# Reading a nanobody interface on the ribonuclease P protein

A helical leucine, with lysines and an arginine for neighbours, marks the site we examine on the protein component of bacterial ribonuclease P. Our binder is a nanobody. Every structure and outcome here is a computer prediction, and none is a measurement.

Target: MAPHNFPKAERIRERQEFTEIFNHARKTHSSHLILFRRSNSRQSARVGITASRKVGIAVVRNRIKRLIREYYRHHKADFISGFDYSLVVKKSFSRLSRSAAEDELKAILAKSLRSKSSIVA

Starting nanobody: QVQLQESGGGLVQAGGSLRLSCAASGNIPVLPPAGWYRQAPGKEREFVAAILSGGITTYADSVKGRFTISRDNAKNTVYLQMNSLKPEDTAVYYCASFANGYWGQGTQVTVSS

The two are predicted to dock like this:
């Protein structure tokens, strides 16, 4: 058992799922990210990452995805069970140091709690 | 099932202070992410403050600078320190655990002019 894993069940993988979240989820904006969050019917959170070609070449985009996945593995408690999280990366995120990128992720997750719909009740 | 219980509410004059506490039944810790919401008569429940597991906090604009959310590691209790209270802060205040979707029953805060 590894509290720092990222199994397939915790990933948003299907294009249709990304599209549904994009069109219907609650949006939260920060300087470098957009977070789409919606309730799901599962026992866990799920995370998806979108880094378009505007963000950079494949090497840059893959580095960003790895950073965000590593962040998730070590901060699972802040991703609320029963919600899907789709993170859309802005180009400016690619210029952040590792610590600044982690601070941005912490900040957008905290900001997402400001809405009443942040609690499944 | 876990139940959250708020305490510390009451009647206070404008400009005064109150500290709300949130604890879970059975001495179970109230773990981050956790927060506070409030509901005034005739209004929708609104966000007040939240704290994440890493200690990051966020506040509604209307309370920023006056209210402080915190967690006591020894007691595993979440607090809301409310300073410089105004009549518009009058509401029932609810503690929430975001992880499991639990709400407390609420505690009344009344701020008189």
């Amino acid at each position: 058992m590894a509290p720092h894993n990222f199994p397939k069940a915790e990933r948003i993988r299907e294009r249709q799922e990304f599209t549904e979240i994009f069109n219907h989820a609650r949006k939260t904006h920060s300087s470098h990210l957009i977070l789409f969050r919606r309730s799901n019917s599962r026992q866990s959170a799920r995370v998806g990452i979108t880094a378009s070609r505007k963000v950079g070449i494949a090497v840059v985009r893959n580095r960003i995805k790895r950073l965000i996945r590593e962040y998730y593995r070590h901060h699972k408690a802040d991703f609320i069970s029963g919600f899907d999280y789709s993170l859309v990366v802005k180009k400016s995120f690619s210029r952040l140091s590792r610590s600044a990128a982690e601070d941005e992720l912490k900040a957008i997750l905290a900001k997402s709690l400001r809405s009443k719909s942040s609690i499944v009740a | 099932q876990v139940q959250l219980q708020e305490s510390g509410g009451g009647l206070v004059q404008a400009g005064g202070s109150l500290r709300l506490s949130c604890a879970a039944s059975g001495n179970i810790p109230v773990l981050p992410p956790a927060g506070w919401y409030r509901q005034a008569p005739g209004k929708e429940r609104e966000f007040v403050a939240a704290i994440l597991s890493g200690g990051i906090t966020t506040y509604a604009d209307s309370v920023k600078g006056r209210f402080t959310i915190s967690r006591d590691n020894a007691k595993n209790t979440v607090y809301l320190q409310m300073n410089s209270l105004k009549p518009e802060d009058t509401a029932v205040y609810y503690c929430a655990s975001f992880a499991n979707g639990y709400w407390g029953q609420g505690t009344q805060v009344t701020v008189s002019s």

Numbering runs sequentially along each chain, without an antibody scheme. At the outset, the binder's CDR2 loop and framework lie against the target's L113, the leucine in question, and CDR3 reaches it too. Each design makes replacements in the reference, the best binder so far.

## 1. A99->L

The binder's A99, in CDR3, only grazes target S81. What is the likely effect of A99->L?

Result: Likely a loss in binding. The model finds no dependable pose. This edge of the interface may have little room for a larger side chain.

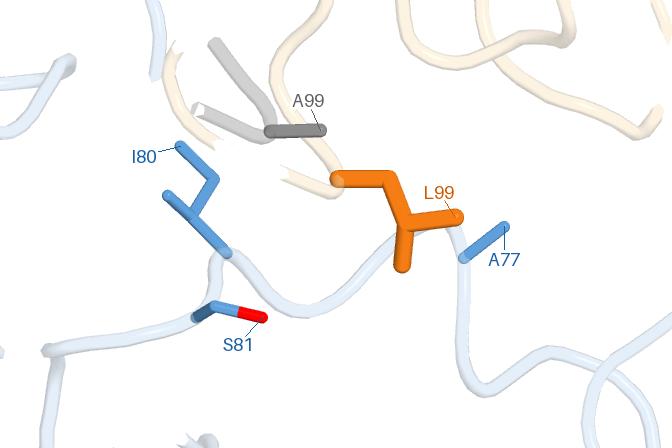
A99->L near target A77, I80 and S81, with the old side chain gray, the new one orange and target residues blue. Only one of the repeated predictions is pictured each time, with dashes for its possible hydrogen bonds; the description keeps to bonds found in a majority of the models.

## 2. I56->D/T58->M

In CDR2, I56 rests against target K106, and T58 against target A110. Is I56->D/T58->M predicted to weaken or strengthen the association?

Result: It is predicted to weaken it greatly, leaving the pose uncertain. Aspartate gives up hydrophobic surface and methionine adds length, but we cannot separate their effects.

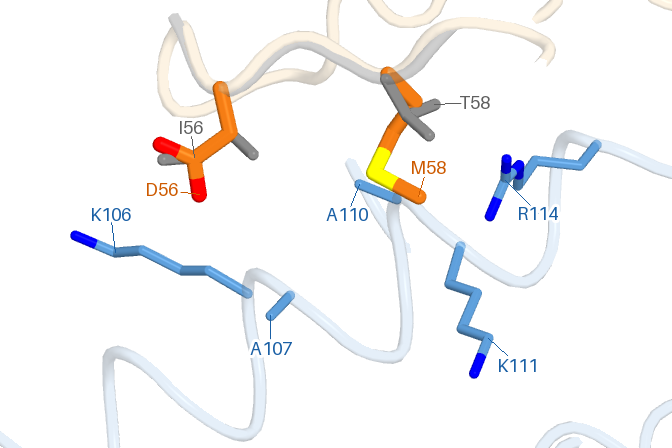
I56->D/T58->M laid onto the earlier pose, near target K106, A110 and R114.

## 3. S53->D

The binder's S53, in CDR2, hydrogen-bonds to target D78 through both backbone and side chain. How does S53->D stack up against the reference on predicted binding?

Result: Behind it, with no reliable pose. Two negatively charged carboxylates side by side probably repel.

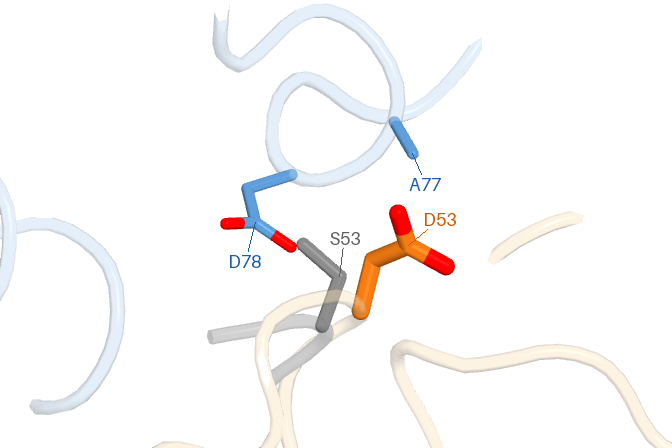
S53->D beside target A77 and D78.

## 4. T58->A

Return to binder T58, which sits on target A110. How does T58->A compare with the reference in predicted affinity?

Result: It falls far short, and the model cannot place it with confidence. Alanine removes both a methyl and a hydroxyl, so threonine's particular shape and polarity seem to matter.

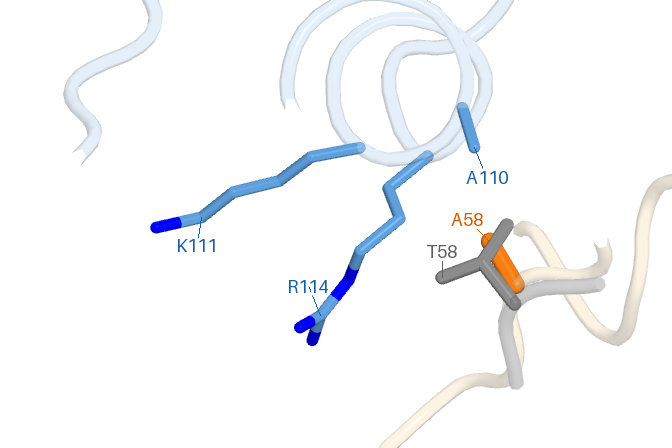
T58->A near target A110, K111 and R114.

## 5. I56->M

The binder's I56 leans on target K106. Does I56->M give better predicted affinity than the reference?

Result: No, about equal. Methionine keeps that contact, though binder Y59 loses its backbone hydrogen bond to target R114. Either hydrophobic side chain can apparently cover the lysine's hydrocarbon stem.

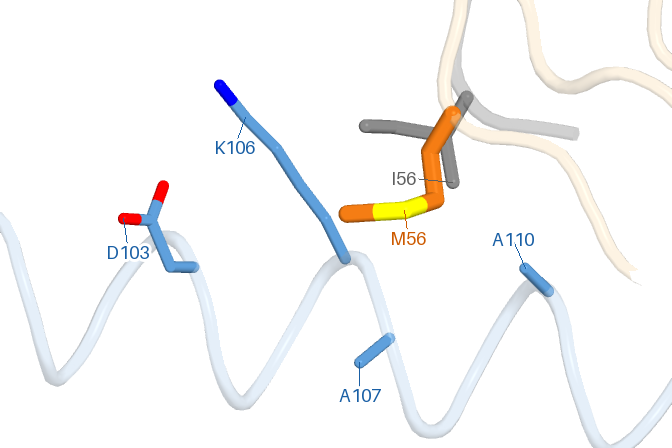
I56->M near target D103, K106, A107 and A110.

## 6. L52->V/A99->F

In CDR2, L52 nestles among target D78, L109, A110 and L113, while binder A99 brushes target S81. Would we expect L52->V/A99->F to bind less well than the reference?

Result: Yes, weaker binding is expected, and no clear pose emerges. Valine may not reach far enough, or phenylalanine may crowd position 99.

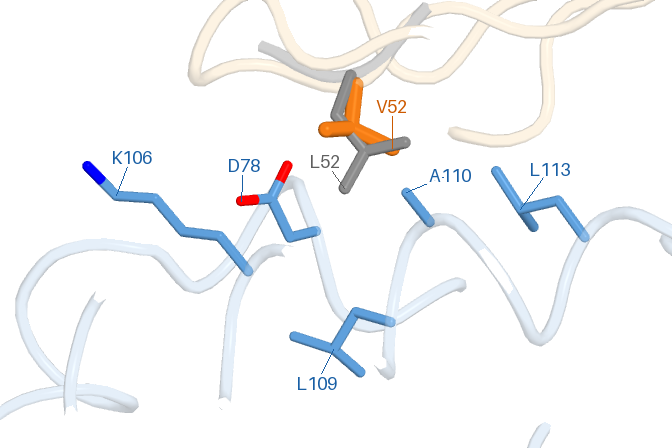
L52->V among target D78, K106, L109, A110 and L113.

## 7. T58->I/A99->R

The binder's T58 contacts target A110, and its A99 hardly meets target S81. What is the likely effect of T58->I/A99->R?

Result: Likely a large loss in binding, with the pose unresolved. Isoleucine keeps threonine's branching but lacks its hydroxyl, and arginine brings bulk and charge. Either could be responsible.

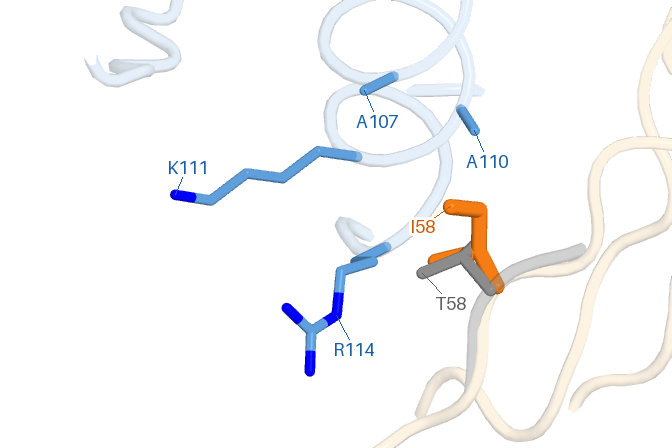
T58->I laid onto the earlier pose, near target A110, K111 and R114.

## 8. S53->T

Recall the hydrogen bonds from binder S53 to target D78. Does S53->T weaken or strengthen the modelled association?

Result: Neither. Threonine preserves the bonding and adds packing against D78, while binder P33 slips off target A77. A small side chain with a hydroxyl seems sufficient.

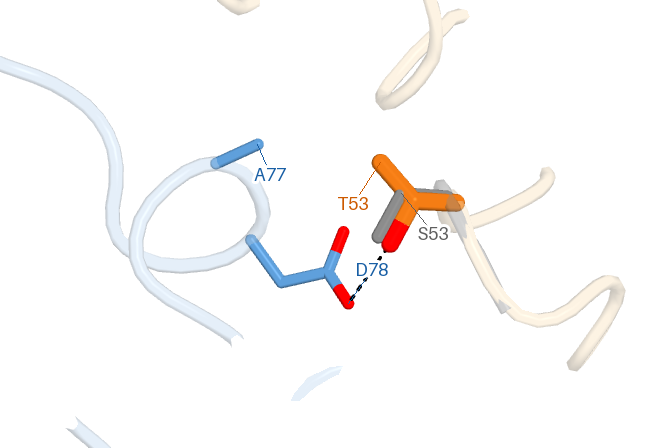
S53->T beside target A77 and D78.

## 9. G54->V

The binder's G54, in CDR2, has no side chain and scarcely reaches target D78. Where does G54->V stand against the reference on predicted binding?

Result: Far ahead, and it becomes the reference. Valine fits against target H75 and K106, and its backbone hydrogen-bonds to D78. Filling this space apparently outweighs two lost hydrogen bonds, from the binder's S53 side chain to D78 and from its Y37 to the target's L113 backbone.

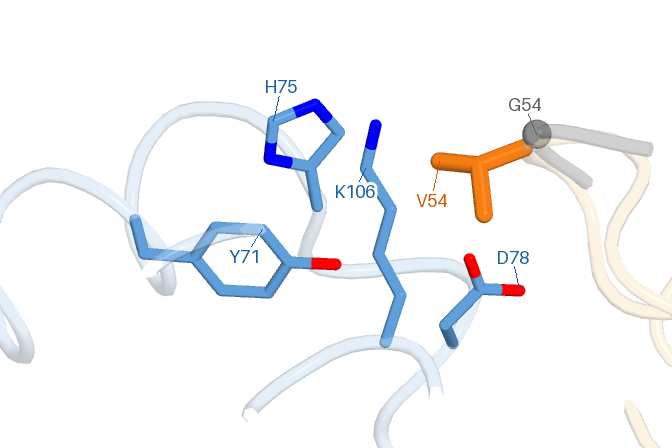
G54->V among target Y71, H75, D78 and K106.

## 10. V54->K

Binder V54 now touches target H75 and K106 and bonds through its backbone to D78. How does V54->K compare in predicted affinity?

Result: It falls short of the reference. Lysine retains only the H75 contact, although binder S53 regains its side-chain bond to D78. A long, positive side chain probably sits poorly beside K106.

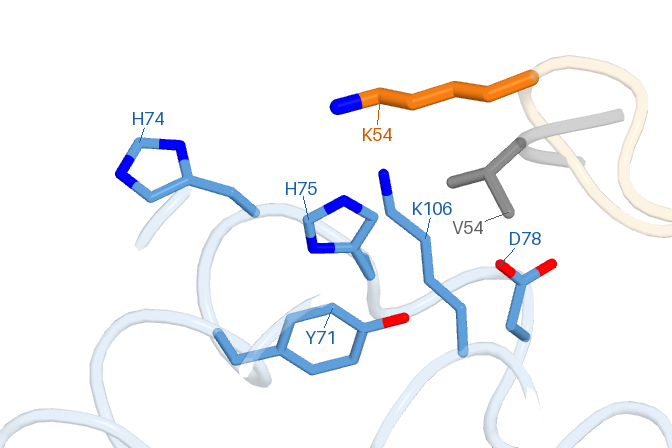
V54->K among target H74, H75, D78 and K106.

## 11. S53->W

In this reference, binder S53 holds target D78 by its backbone alone. Does S53->W give better predicted affinity?

Result: No, much poorer. Yet the backbone bond survives, tryptophan meets target A77, and binder Y37 and T58 gain hydrogen bonds to target L113 and R114. These contacts do not explain the loss, though the ring may strain the loop.

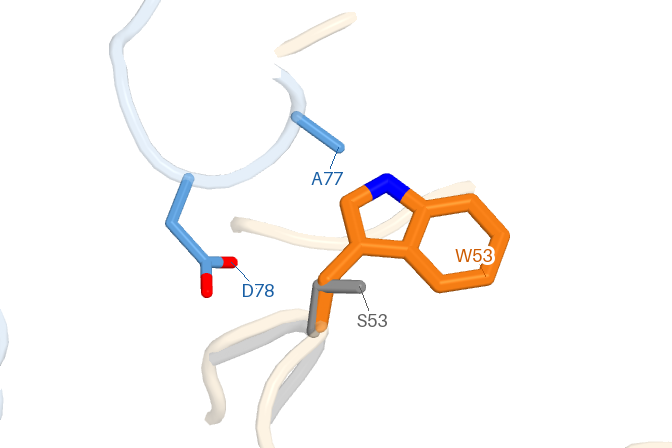
S53->W beside target A77 and D78.

## 12. P32->Y

The binder's P32, in CDR1, just skims target A77. Is P32->Y predicted to bind less well than the reference?

Result: No, comparable binding is predicted. Tyrosine stays equally peripheral, which probably explains the tolerance, and binder Y59 loses its backbone bond to target R114. The reference keeps proline.

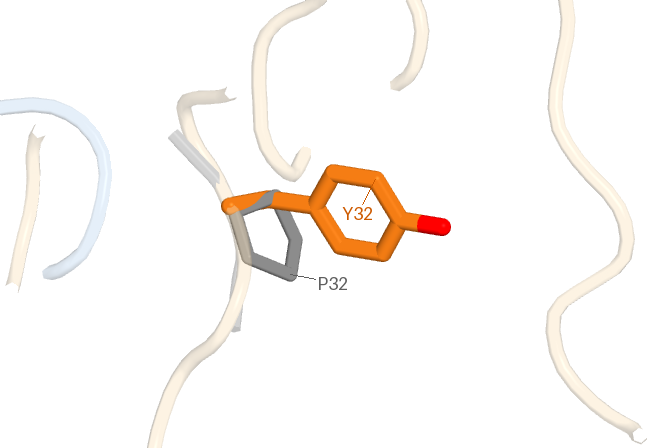
P32->Y, with no target residue close enough to draw.

## 13. V54->R

Consider binder V54 again, packed against target H75 and K106 with its backbone bonded to D78. What is the likely effect of V54->R?

Result: Likely a large loss in binding. Like lysine, arginine keeps only H75, while binder S53 recovers its side-chain bond to D78. Together they suggest that a nearby aspartate is not enough to make a positive charge welcome.

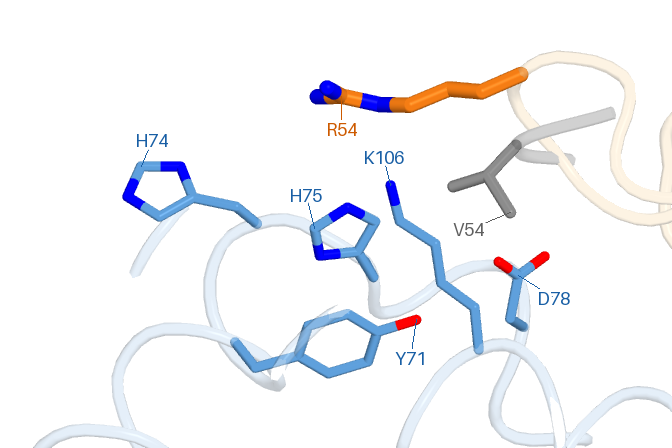
V54->R among target H74, H75, D78 and K106.

## 14. L52->Y/T58->D

Binder L52 lies against target D78, L109 and A110, and binder T58 against target A110 and R114. Is L52->Y/T58->D predicted to weaken or strengthen the association?

Result: To weaken it sharply, with no trustworthy pose. Tyrosine may overfill the leucine's space, or aspartate may be costly to bury against A110.

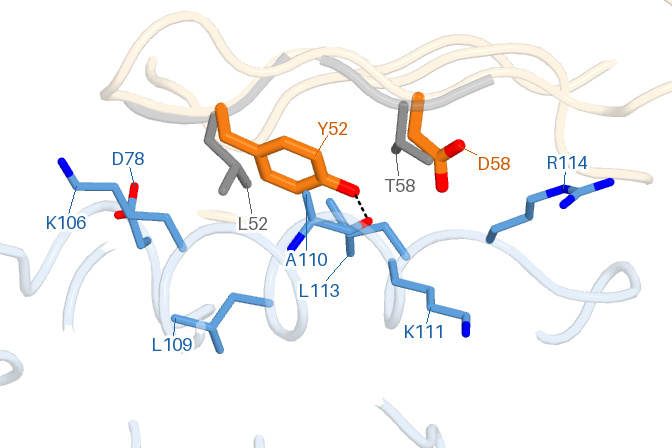
L52->Y/T58->D near target D78, L109, A110, L113 and R114.

## 15. P32->Y/F98->Y

Binder P32 is at the fringe near target A77, while F98, in CDR3, presses on target I80, L113 and I119. How does P32->Y/F98->Y stack up on predicted binding?

Result: Ahead of the reference, so both replacements carry forward. Y98 keeps those contacts, adds target S118 and hydrogen-bonds to the L113 backbone, as binder Y37 does again. Binder L52 also reaches target K106, and V54 packs against target D78. Y32 has no lasting contact and made little difference alone, so the gain probably comes from Y98 and its hydroxyl.

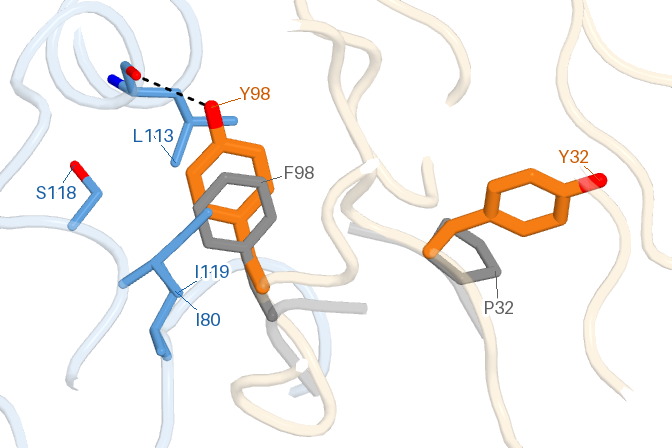
P32->Y/F98->Y, with target I80, L113, S118 and I119.

## 16. V54->A/Y98->V

Binder V54 touches target H75, D78 and K106, and binder Y98 covers target I80, L113, S118 and I119. How does V54->A/Y98->V compare in predicted affinity?

Result: It falls far short of the reference, and its pose is doubtful. Both side chains shrink, probably leaving gaps, but their separate costs are unknown.

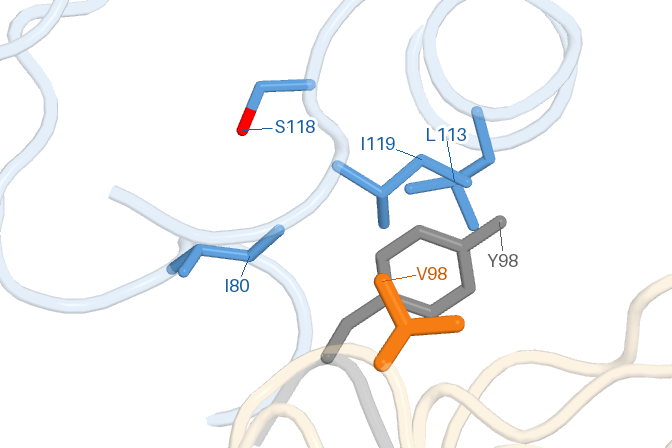
Y98->V near target I80, L113, S118 and I119.

## 17. Y59->H/Y98->R

In CDR2, the Y59 backbone bonds to target R114, while binder Y98 bonds to the target's L113 backbone and packs around it. Does Y59->H/Y98->R improve predicted affinity?

Result: No, it is much poorer, with no settled pose. Histidine could keep a backbone bond, so a charge on the hydrophobic patch is the likelier cause, though neither replacement is tried alone.

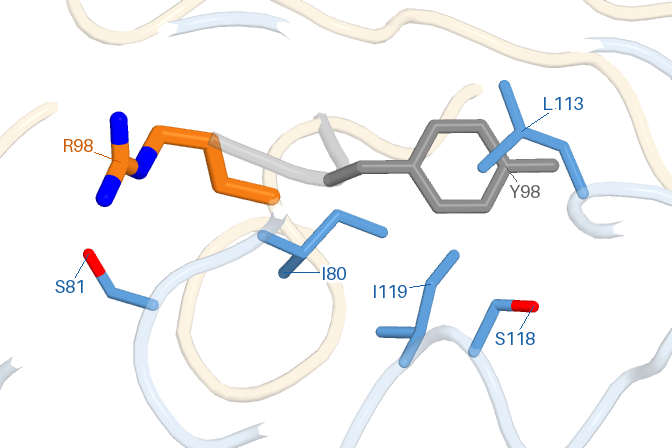
Y98->R laid onto the earlier pose, near target I80, L113, S118 and I119.

## 18. S53->P

Binder S53 still makes its backbone hydrogen bond to target D78. Is S53->P expected to bind less well than the reference?

Result: Yes, weaker binding is predicted. Proline touches target A77 and D78 but has no backbone NH to donate. The loop seems to shift as well: binder L52 leaves target K106, and binder V54 leaves target H75. New contacts from binder P33 and I56 apparently do not compensate.

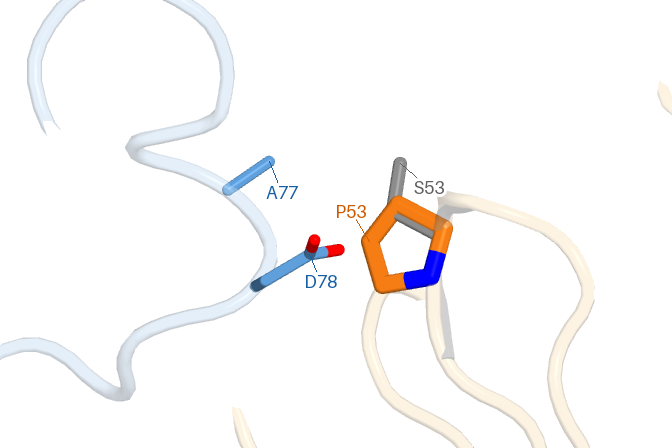
S53->P beside target A77 and D78.

## 19. A96->Y

The binder's A96, at the base of CDR3, touches target I119. What is the likely effect of A96->Y?

Result: Likely a gain in binding, making this the reference. Tyrosine keeps I119 and hydrogen-bonds to the backbone of target V120, while binder T58 gains contact with target R114. The longer reach seems to offset binder Y37 losing its bonds to the target's L113 and S115 backbones and its contact with K116.

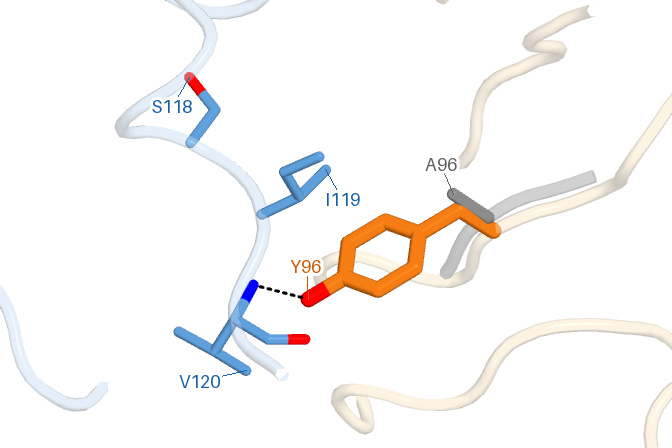
A96->Y near target S118, I119 and V120.

## What the target wants

The best design carries P32->Y/G54->V/A96->Y/F98->Y. It has a confidently modelled interface and is predicted to bind far better than the start.

Final nanobody: QVQLQESGGGLVQAGGSLRLSCAASGNIPVLYPAGWYRQAPGKEREFVAAILSVGITTYADSVKGRFTISRDNAKNTVYLQMNSLKPEDTAVYYCYSYANGYWGQGTQVTVSS

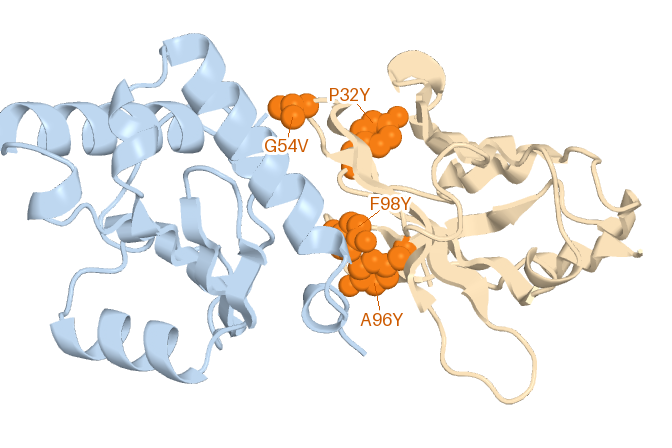
The whole final complex, with the target pale blue, the binder pale orange and side chains that differ from the start as orange spheres.

In CDR2, the predictions favor a close fit. Leucine at binder position 52 spans target D78, K106, L109, A110 and L113. Position 53 suits a small residue, serine or threonine, whose backbone can bond to D78. Compact, hydrophobic valine at 54 fills the space by target H75 and K106. Position 56 accepts isoleucine or methionine, and threonine is preferred at 58, against target A110 and R114.

In CDR3, they favor tyrosines. Binder Y98 covers target I80, L113 and S118, although its hydrogen bond to L113 is not seen in the final model. Binder Y96 lies on target I119 and bonds to the V120 backbone. The framework's E44 and D61 form salt bridges with target K116 and R114, but these go untested.

The predictions discourage aspartate, tryptophan or proline at binder position 53, long positive side chains at 54, alanine at 58 and added bulk at 99. Designs that replace L52 or remove the ring at 98 also fare badly, though always alongside a second replacement.